User: The target is the prophage integrase IntS from Enterobacterales, possibly just one domain of it.

Target sequence: MALSDVKVRSAKPEAKAYKLTDGEGMVLLVHPNGSKYWRLRYRFGGKEKMLALGKYPEVSLADARARRDEARKLLANGVDPSENKKAVKVEQEQEAITLK

Starting nanobody, numbered sequentially along the chain: QVQLVESGGGLVQAGGSLRLSCAASGSIFFIESMGWYRQAPGKQRELVAAIFREGPILYADSVKGRFTISRDNAKNTVYLQMNSLKPGDTAVYYCNLGLDTPEDIEHYWGQGTQVTVSS

Here is the predicted structure of the unmutated complex.
């Protein structure tokens, strides 16, 4: 069953990390200190992979689902979302260095 | 099959130091967390320190400033540097590995290594 805003907000930390499933490969990862992270688990090139989608509450459930959907569109077009995100980050870091 | 091999425990005088190591081997994929827990006789197992894939390093309040957790991702190994040891740190120390599987976070435990701090 998909997550709700109430379920996400009220998820309590436990002694060990655990996850709650939303759907289509997306989960909420709950750490013992109460931090909550959105993750997308997927397959690419025969390998299982995982993409970080952001940290709750800065990234809401709705925002996380939008990021999941964007990543799944890349997958449908044969593009690995993890490699695409990495390439974008490198370009942003290089541009920041150049502007200084 | 996942195997955890702990080392570095032993007897030490108060104020001394020990360094624990835990190497993970076997079907290791998607490590989410690595950490150390301890259990003294008659007490519940408690978290000492943990390090997470994307995130925070967590320490029990009783060890902050004295213990340091670190990891070597290439070797799938976690370390616990324990300084300024106190008799109250005496316990069996357990390595814990959290693996992110499709269904859940599966937690694996070492057999434990004894740390004894004499006064």
């Amino acid at each position: 069953m998909a997550l709700s805003d109430v379920k996400v907000r009220s998820a309590k930390p436990e002694a060990k990390a655990y996850k709650l499933t939303d759907g289509e490969g997306m989960v909420l990862l709950v750490h013992p200190n109460g931090s909550k992270y959105w993750r997308l688990r997927y397959r690419f090139g025969g390998k299982e992979k995982m993409l970080a989608l952001g940290k709750y509450p800065e990234v809401s459930l709705a925002d996380a689902r939008a990021r999941r959907d964007e990543a799944r569109k890349l997958l449908a077009n044969g593009v690995d979302p993890s490699e695409n995100k990495k390439a974008v980050k490198v370009e942003q870091e290089q541009e920041a260095i150049t502007l200084k | 099959q996942v195997q955890l091999v702990e080392s570095g425990g032993g007897l030490v005088q108060a104020g001394g130091s020990l360094r624990l190591s835990c190497a993970a081997s076997g079907s290791i994929f998607f490590i989410e967390s690595m950490g150390w827990y301890r259990q003294a006789p008659g007490k519940q197992r408690e978290l000492v320190a943990a390090i997470f894939r994307e995130g925070p390093i967590l320490y029990a309040d009783s060890v902050k400033g004295r213990f340091t957790i670190s990891r070597d991702n290439a070797k799938n190994t976690v370390y616990l540097q324990m300084n300024s040891l106190k008799p109250g740190d005496t316990a069996v120390y357990y390595c814990n590995l959290g693996l992110d599987t499709p269904e859940d976070i599966e937690h694996y435990w070492g057999q434990g290594t004894q740390v004894t701090v004499s006064s």

Advisor: The structures and effects described here are a structural model's predictions, plausible but not verified by measurement.

User: The first round is Phe52Ser, in the binder's CDR2, where the phenylalanine packs against the target's His31 and Pro32. Would this variant hurt the binder's grip?

Advisor: Yes, it is predicted to weaken binding. The variant finds no reliable placement on the target, probably because a small, polar serine cannot replace the ring's broad contact surface. The starting design stays.

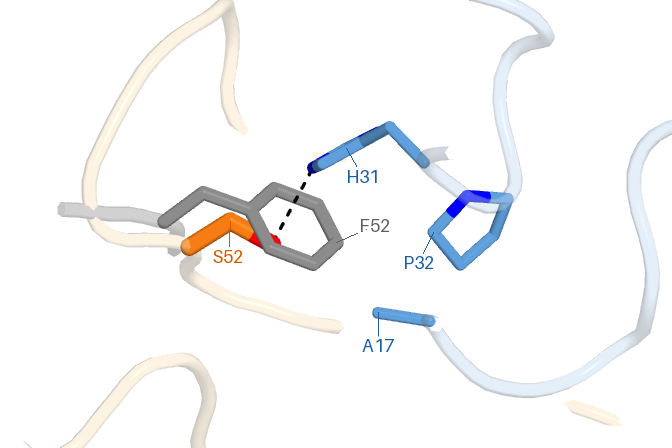
Phe52Ser beside the target's Ala17, His31 and Pro32, with the old side chain gray, the new one orange and target residues blue. The close-ups each come from a single predicted structure, whose polar contacts are dashed; the text follows the consensus of the predictions, so the two can differ.

User: In CDR3, Pro102 rests against the target's Arg41. Does Pro102Lys impair binding?

Advisor: No, predicted binding improves greatly, making this the best design so far. The lysine only grazes the target's Lys19 and Arg41. Elsewhere, the binder's Leu47 gains packing on the target's Pro32, and Phe52 on the target's Ala17, while the binder's Glu32, Glu54 and Ile105 each lose a contact. Removing the rigid proline may let the binder settle differently, but the contacts don't clearly explain so large a gain.

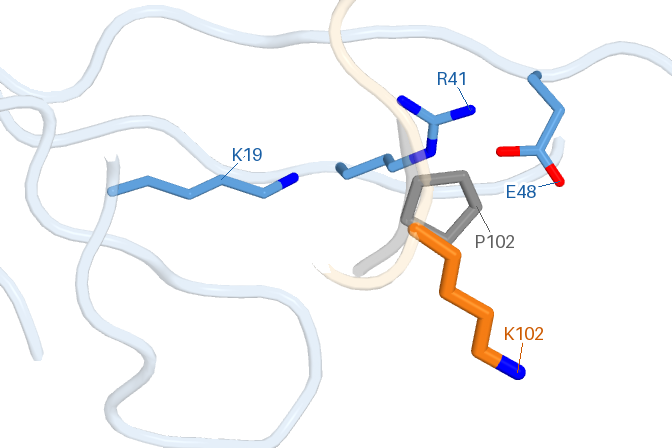
Pro102Lys with the target's Lys19, Arg41 and Glu48.

User: With Lys102 carried forward, would Pro56Glu hurt how the binder sticks? This CDR2 proline just brushes the target's Tyr37.

Advisor: Yes, it's predicted to hurt badly, leaving the binder's position uncertain. Since the proline makes so little contact, its value may lie in shaping the loop, although the added charge could also be at fault.

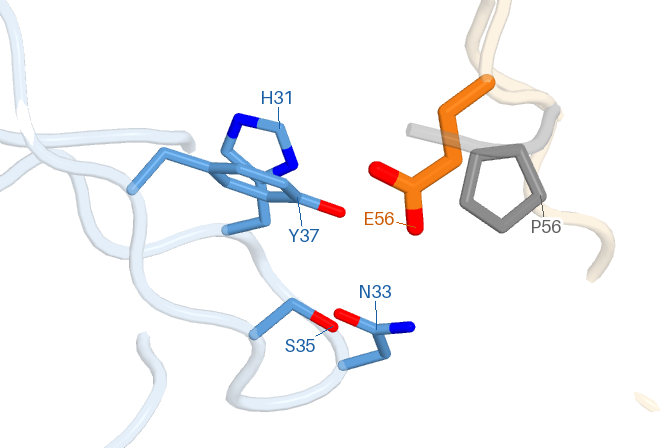
Pro56Glu laid onto the earlier design's pose, near the target's His31, Asn33, Ser35 and Tyr37.

User: Leu58, also in CDR2, lies against the target's Pro32 and Asn33. Would you expect Leu58Gly to help the binder engage?

Advisor: No, it is expected to hinder engagement severely, and no trustworthy complex emerges. Glycine likely removes the packing against this target loop and may loosen the binder's backbone too.

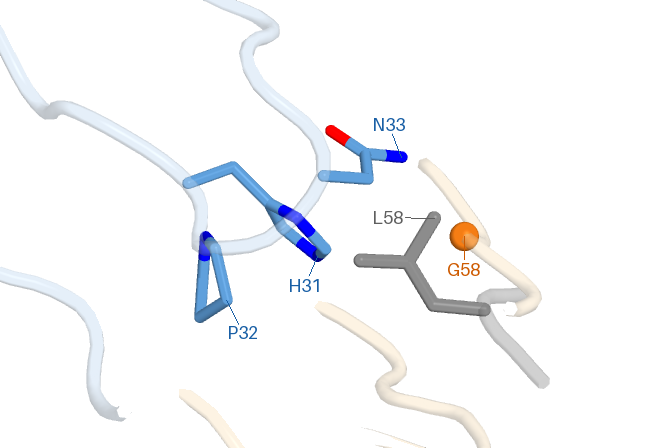
Leu58Gly with the target's His31, Pro32 and Asn33.

User: Asp104 in CDR3 makes only glancing contact with the target's Lys19. Would Asp104Arg weaken the binder's grip?

Advisor: No, the predicted grip improves, and Arg104 joins Lys102 in the best design so far. The arginine is just as marginal a contact for the target's Lys19. A positive charge near a lysine is no obvious advantage, so the contacts leave this gain unexplained.

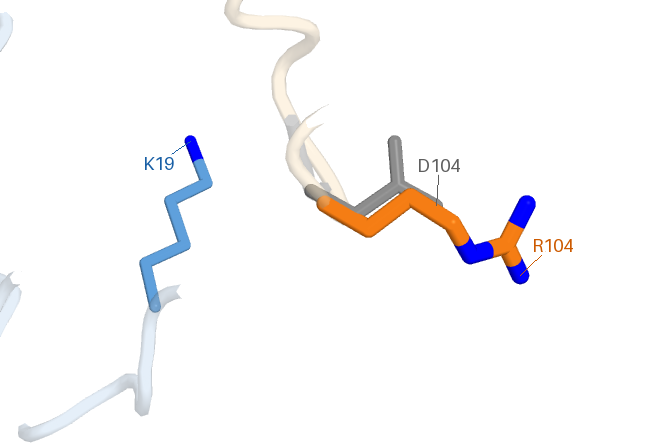
Asp104Arg beside the target's Lys19.

User: On this updated design, Phe52 packs against the target's His31 and Pro32. Does Phe52Ser impair binding here?

Advisor: Yes, predicted binding is heavily impaired. Serine keeps only a faint contact with the target's His31, and new packing between the binder's Phe30 and the target's Lys49 doesn't compensate. The ring's bulk appears to matter.

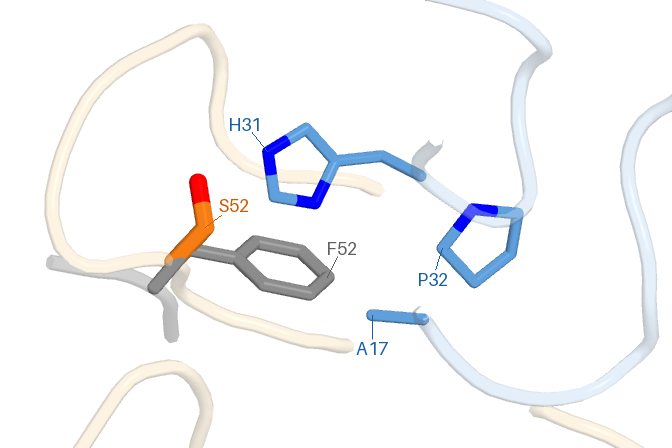
Phe52Ser with the target's Ala17, His31 and Pro32.

User: The binder's Glu32, in CDR1, packs on the target's Leu29 and forms a salt bridge with its Arg39. Would Glu32Gly hurt how it sticks?

Advisor: Yes, it's predicted to hurt a great deal, and the model cannot place the variant with confidence. Glycine gives up both packing and charge while adding flexibility, so any of these could contribute.

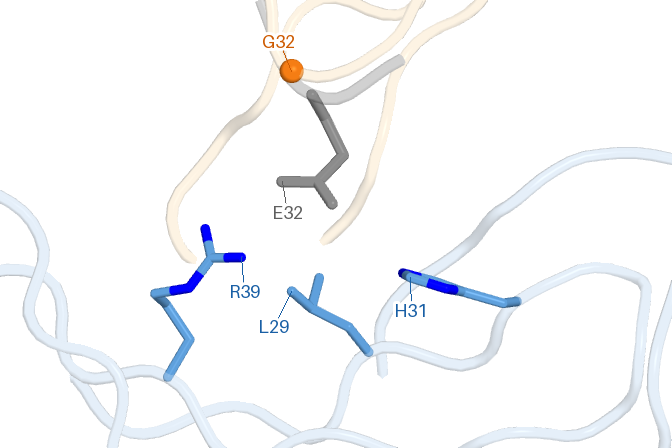
Glu32Gly laid onto the earlier design's pose, near the target's Leu29, His31 and Arg39.

User: Glu54 in CDR2 also pairs with the target's Arg39, and packs against the target's Tyr37. Would you expect Glu54Asp to help?

Advisor: No, modelled engagement is far poorer. Aspartate keeps the salt bridge but loses the packing on that tyrosine. The binder's Lys102 also loses a salt bridge it has by now formed with the target's Glu48, while Phe30 gains contact with the target's Lys49. Charge alone seems insufficient at position 54, where the shorter side chain offers less surface for packing.

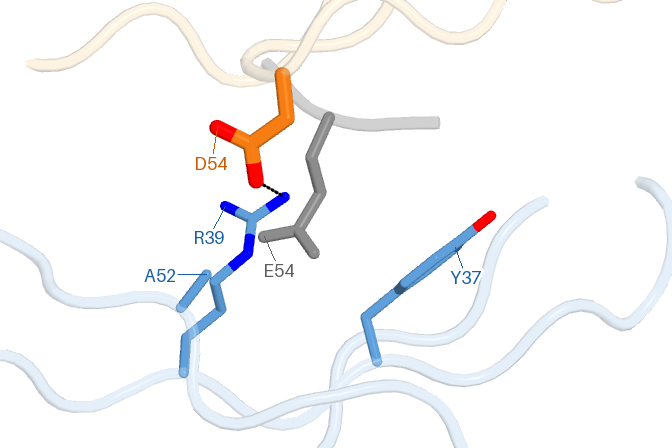
Glu54Asp with the target's Tyr37, Arg39 and Ala52.

User: Next door, the binder's Arg53 sits close to the target's Arg39, which is also positive. Would Arg53Lys hurt the grip?

Advisor: No, binding is predicted to hold steady. Lysine only skims the target's Arg39, and the binder's Glu32 regains a hydrogen bond to the target's His31. Keeping the same charge probably changes little. With no clear gain, Arg53 stays.

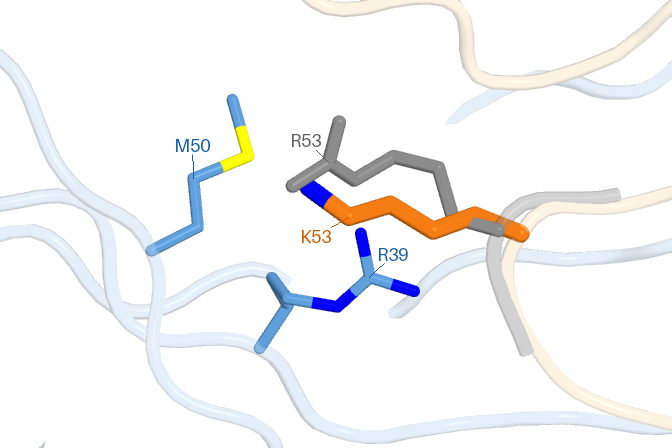
Arg53Lys with the target's Arg39 and Met50.

User: Arg104 in CDR3 just grazes the target's Lys19. Does Arg104Lys impair binding?

Advisor: No, predicted binding is left intact. Lysine makes the same slight contact, suggesting that either long, positive side chain suits this peripheral spot. The best design so far keeps arginine.

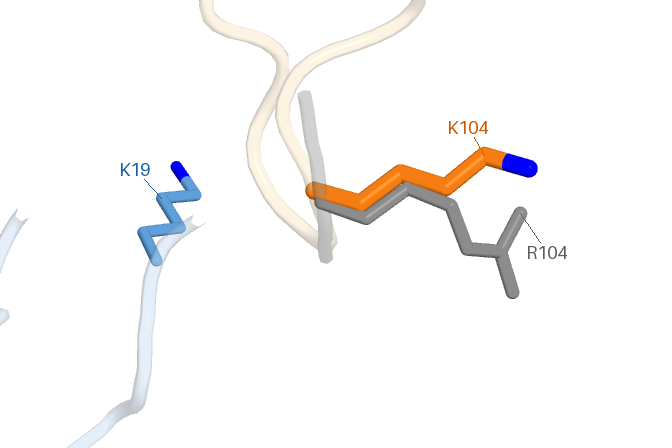
Arg104Lys beside the target's Lys19.

User: Would Leu58Ile hurt how the binder sticks, given that the leucine packs on the target's Pro32 and Asn33?

Advisor: No, the prediction shows no real effect. Isoleucine no longer packs on Pro32 but still covers Asn33, so a hydrophobic side chain of equal size seems sufficient. Leu58 is retained.

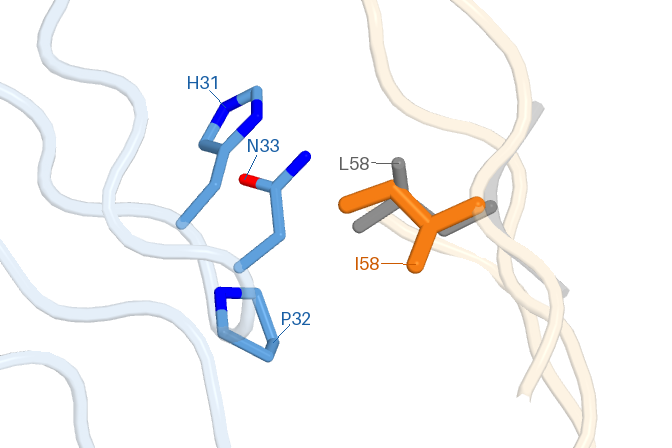
Leu58Ile with the target's His31, Pro32 and Asn33.

User: Would you expect Leu58Pro, replacing that same leucine against the target's Pro32 and Asn33, to help engagement?

Advisor: No, it is expected to hinder engagement. Proline manages only a light touch on Asn33. Its compact ring probably lacks the reach, and it may also strain the binder's backbone.

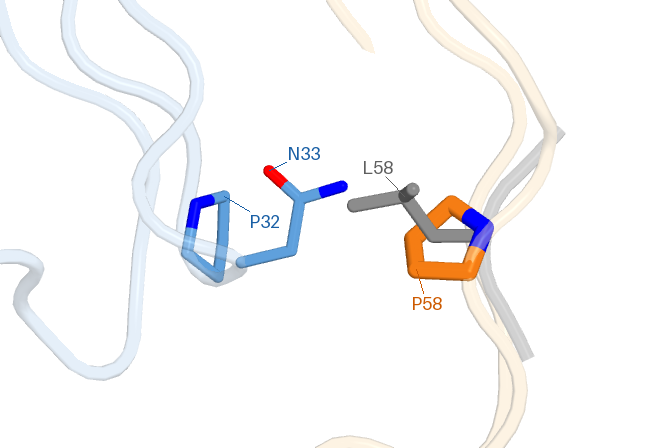
Leu58Pro with the target's Pro32 and Asn33.

User: Thr101 in CDR3 makes backbone hydrogen bonds with the target's Lys19 and Arg41. Would Thr101Gln hurt the binder's grip?

Advisor: No, the modelled grip is about the same. Both bonds survive, likely because they depend little on the side chain. The binder's Glu32 gains a hydrogen bond to the target's His31, and Lys102 trades its salt bridge with the target's Glu48 for a backbone hydrogen bond to the target's Lys19. Thr101 stays.

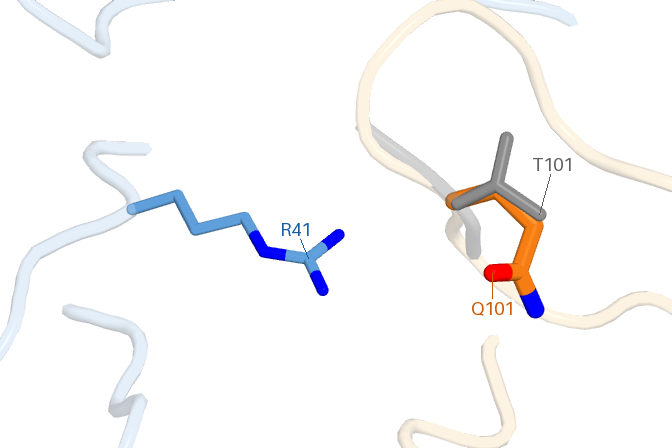
Thr101Gln beside the target's Arg41.

User: Ile105 in CDR3 nestles against the target's Ala17, Tyr18 and Lys19. Does Ile105Leu impair binding?

Advisor: No, predicted binding is essentially unchanged, so isoleucine remains. Leucine keeps those contacts and reaches the target's Leu29 as well, suggesting that either aliphatic shape fits. The salt bridge from Lys102 to the target's Glu48 again disappears without a net cost, so it may count for little.

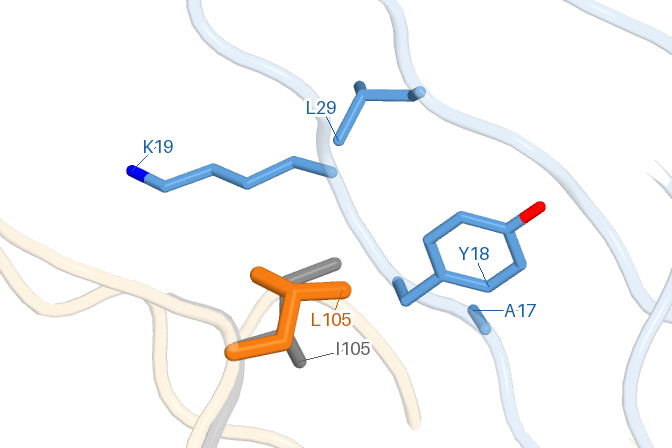
Ile105Leu with the target's Ala17, Tyr18, Lys19 and Leu29.

User: Would Glu54Leu hurt how the binder sticks? The glutamate has its salt bridge with the target's Arg39 and its packing on the target's Tyr37.

Advisor: No, it's predicted to help, and Leu54 joins Lys102 and Arg104 in the best design so far. Leucine packs along the target's strands, against Arg39, Met50, Leu51 and Ala52, while the binder's Pro56 settles onto the target's Tyr37. The binder's Arg53 is no longer close to the like-charged Arg39. In exchange, Glu32 loses its own salt bridge to that arginine, and Phe52 leaves the target's Pro32. Together with the aspartate result, this suggests that position 54 benefits more from nonpolar packing than from charge pairing.

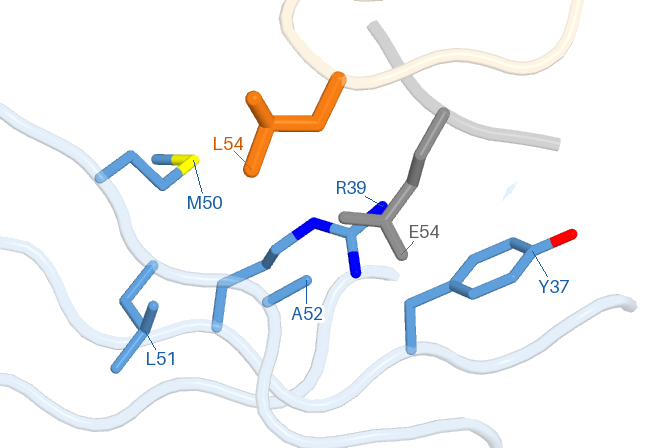
Glu54Leu with the target's Tyr37, Arg39, Met50, Leu51 and Ala52.

User: In this design, Leu58 packs only on the target's Asn33. Would you expect Leu58Gly to help engagement now?

Advisor: No, predicted engagement falls sharply. Glycine holds no lasting contact with the target. The binder's Phe52 returns to the target's Pro32 and Thr101 regains a backbone hydrogen bond to the target's Arg41, but these apparently cannot replace the leucine.

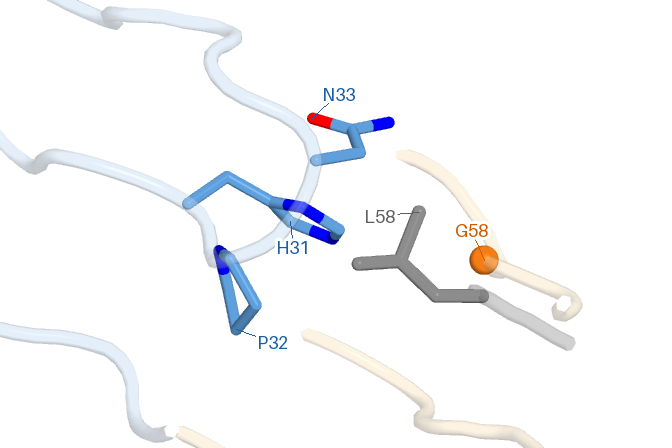
Leu58Gly with the target's His31, Pro32 and Asn33.

User: The binder's Phe52 now rests on the target's Ala17 and His31. Would Phe52Ser hurt the grip with Leu54 present?

Advisor: Yes, it is predicted to weaken binding greatly. Serine only brushes the target's His31 and Arg39. The binder's Leu58 picks up packing on His31, yet the space left by the ring probably remains poorly filled.

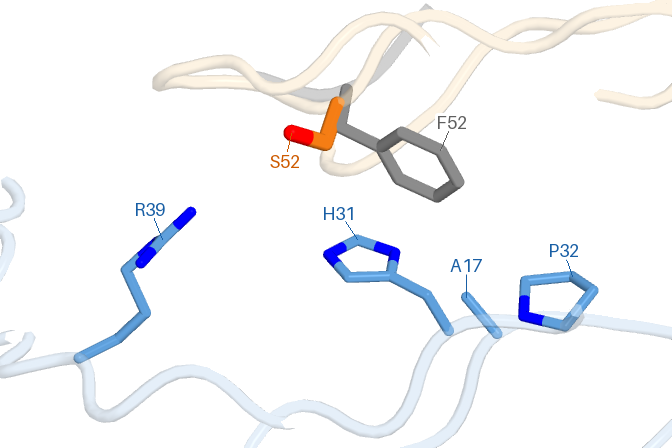
Phe52Ser with the target's Ala17, His31, Pro32 and Arg39.

User: Does Leu58Val impair binding, where the leucine lies against the target's Asn33?

Advisor: Yes, computed binding is impaired, though less than with glycine. Valine hardly reaches Asn33. It is one carbon smaller than the tolerated isoleucine, which suggests that hydrophobic character must come with enough length.

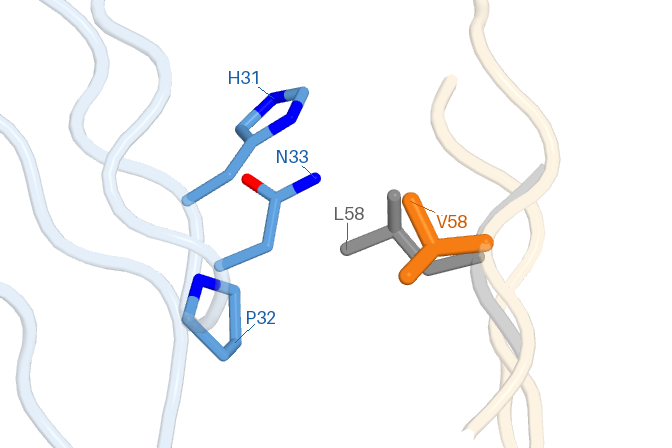
Leu58Val with the target's His31, Pro32 and Asn33.

User: The binder's Glu32 now packs on the target's Leu29 without a salt bridge. Would Glu32Ile hurt how it sticks?

Advisor: Yes, it's predicted to hurt severely, with no dependable arrangement of the complex. A lost salt bridge cannot explain this, since it is already absent. Glutamate's unbranched shape or its charge near a basic surface may matter, but the contacts don't settle which.

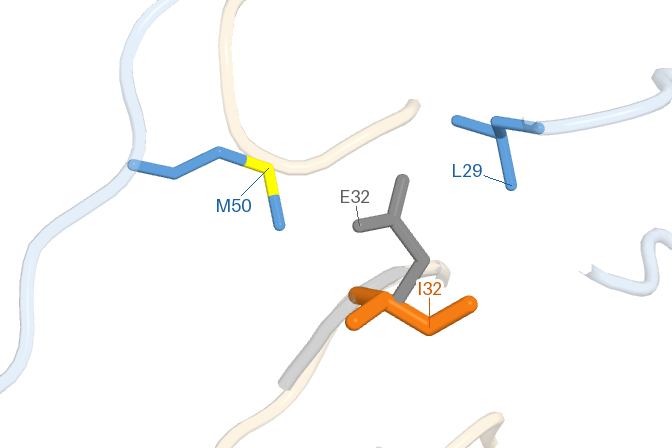
Glu32Ile laid onto the earlier design's pose, near the target's Leu29 and Met50.

User: Which design comes out best overall, and what does this target want from a binder?

Advisor: The best carries Glu54Leu + Pro102Lys + Asp104Arg. It is predicted to bind far better than the start, with a confidently modelled interface.

Final sequence: QVQLVESGGGLVQAGGSLRLSCAASGSIFFIESMGWYRQAPGKQRELVAAIFRLGPILYADSVKGRFTISRDNAKNTVYLQMNSLKPGDTAVYYCNLGLDTKERIEHYWGQGTQVTVSS

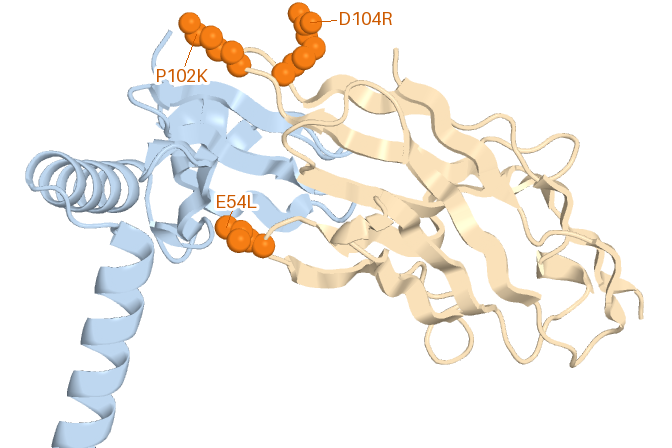
The whole final complex, with the target pale blue, the binder pale orange and the side chains that differ from the start as orange spheres.

The predictions favor substantial nonpolar packing from CDR2: phenylalanine at 52 against the target's Ala17 and His31, leucine at 54 across its Arg39 and Met50 to Ala52, proline at 56 by its His31 and Tyr37, and leucine or isoleucine at 58 on its Asn33. In CDR1, they favor keeping glutamate at 32, against the target's Leu29.

In CDR3, they favor isoleucine or leucine at 105 over the target's Ala17 to Lys19, lysine over proline at 102, and a positive residue at 104, though contacts explain the last two poorly. Position 101 bonds through its backbone and accepts threonine or glutamine. The binder's Phe30, packed on the target's Arg41 and Glu48 to Met50, and Asp100, salt-bridged to its Lys19 and Arg41, also carry the modelled interface, but neither is varied here.

The predictions argue against serine at 52, aspartate at 54, glutamate at 56, glycine, proline or valine at 58, and glycine or isoleucine at 32. Although this face of the target is rich in basic residues, they favor filling it closely over simply offering it negative charges.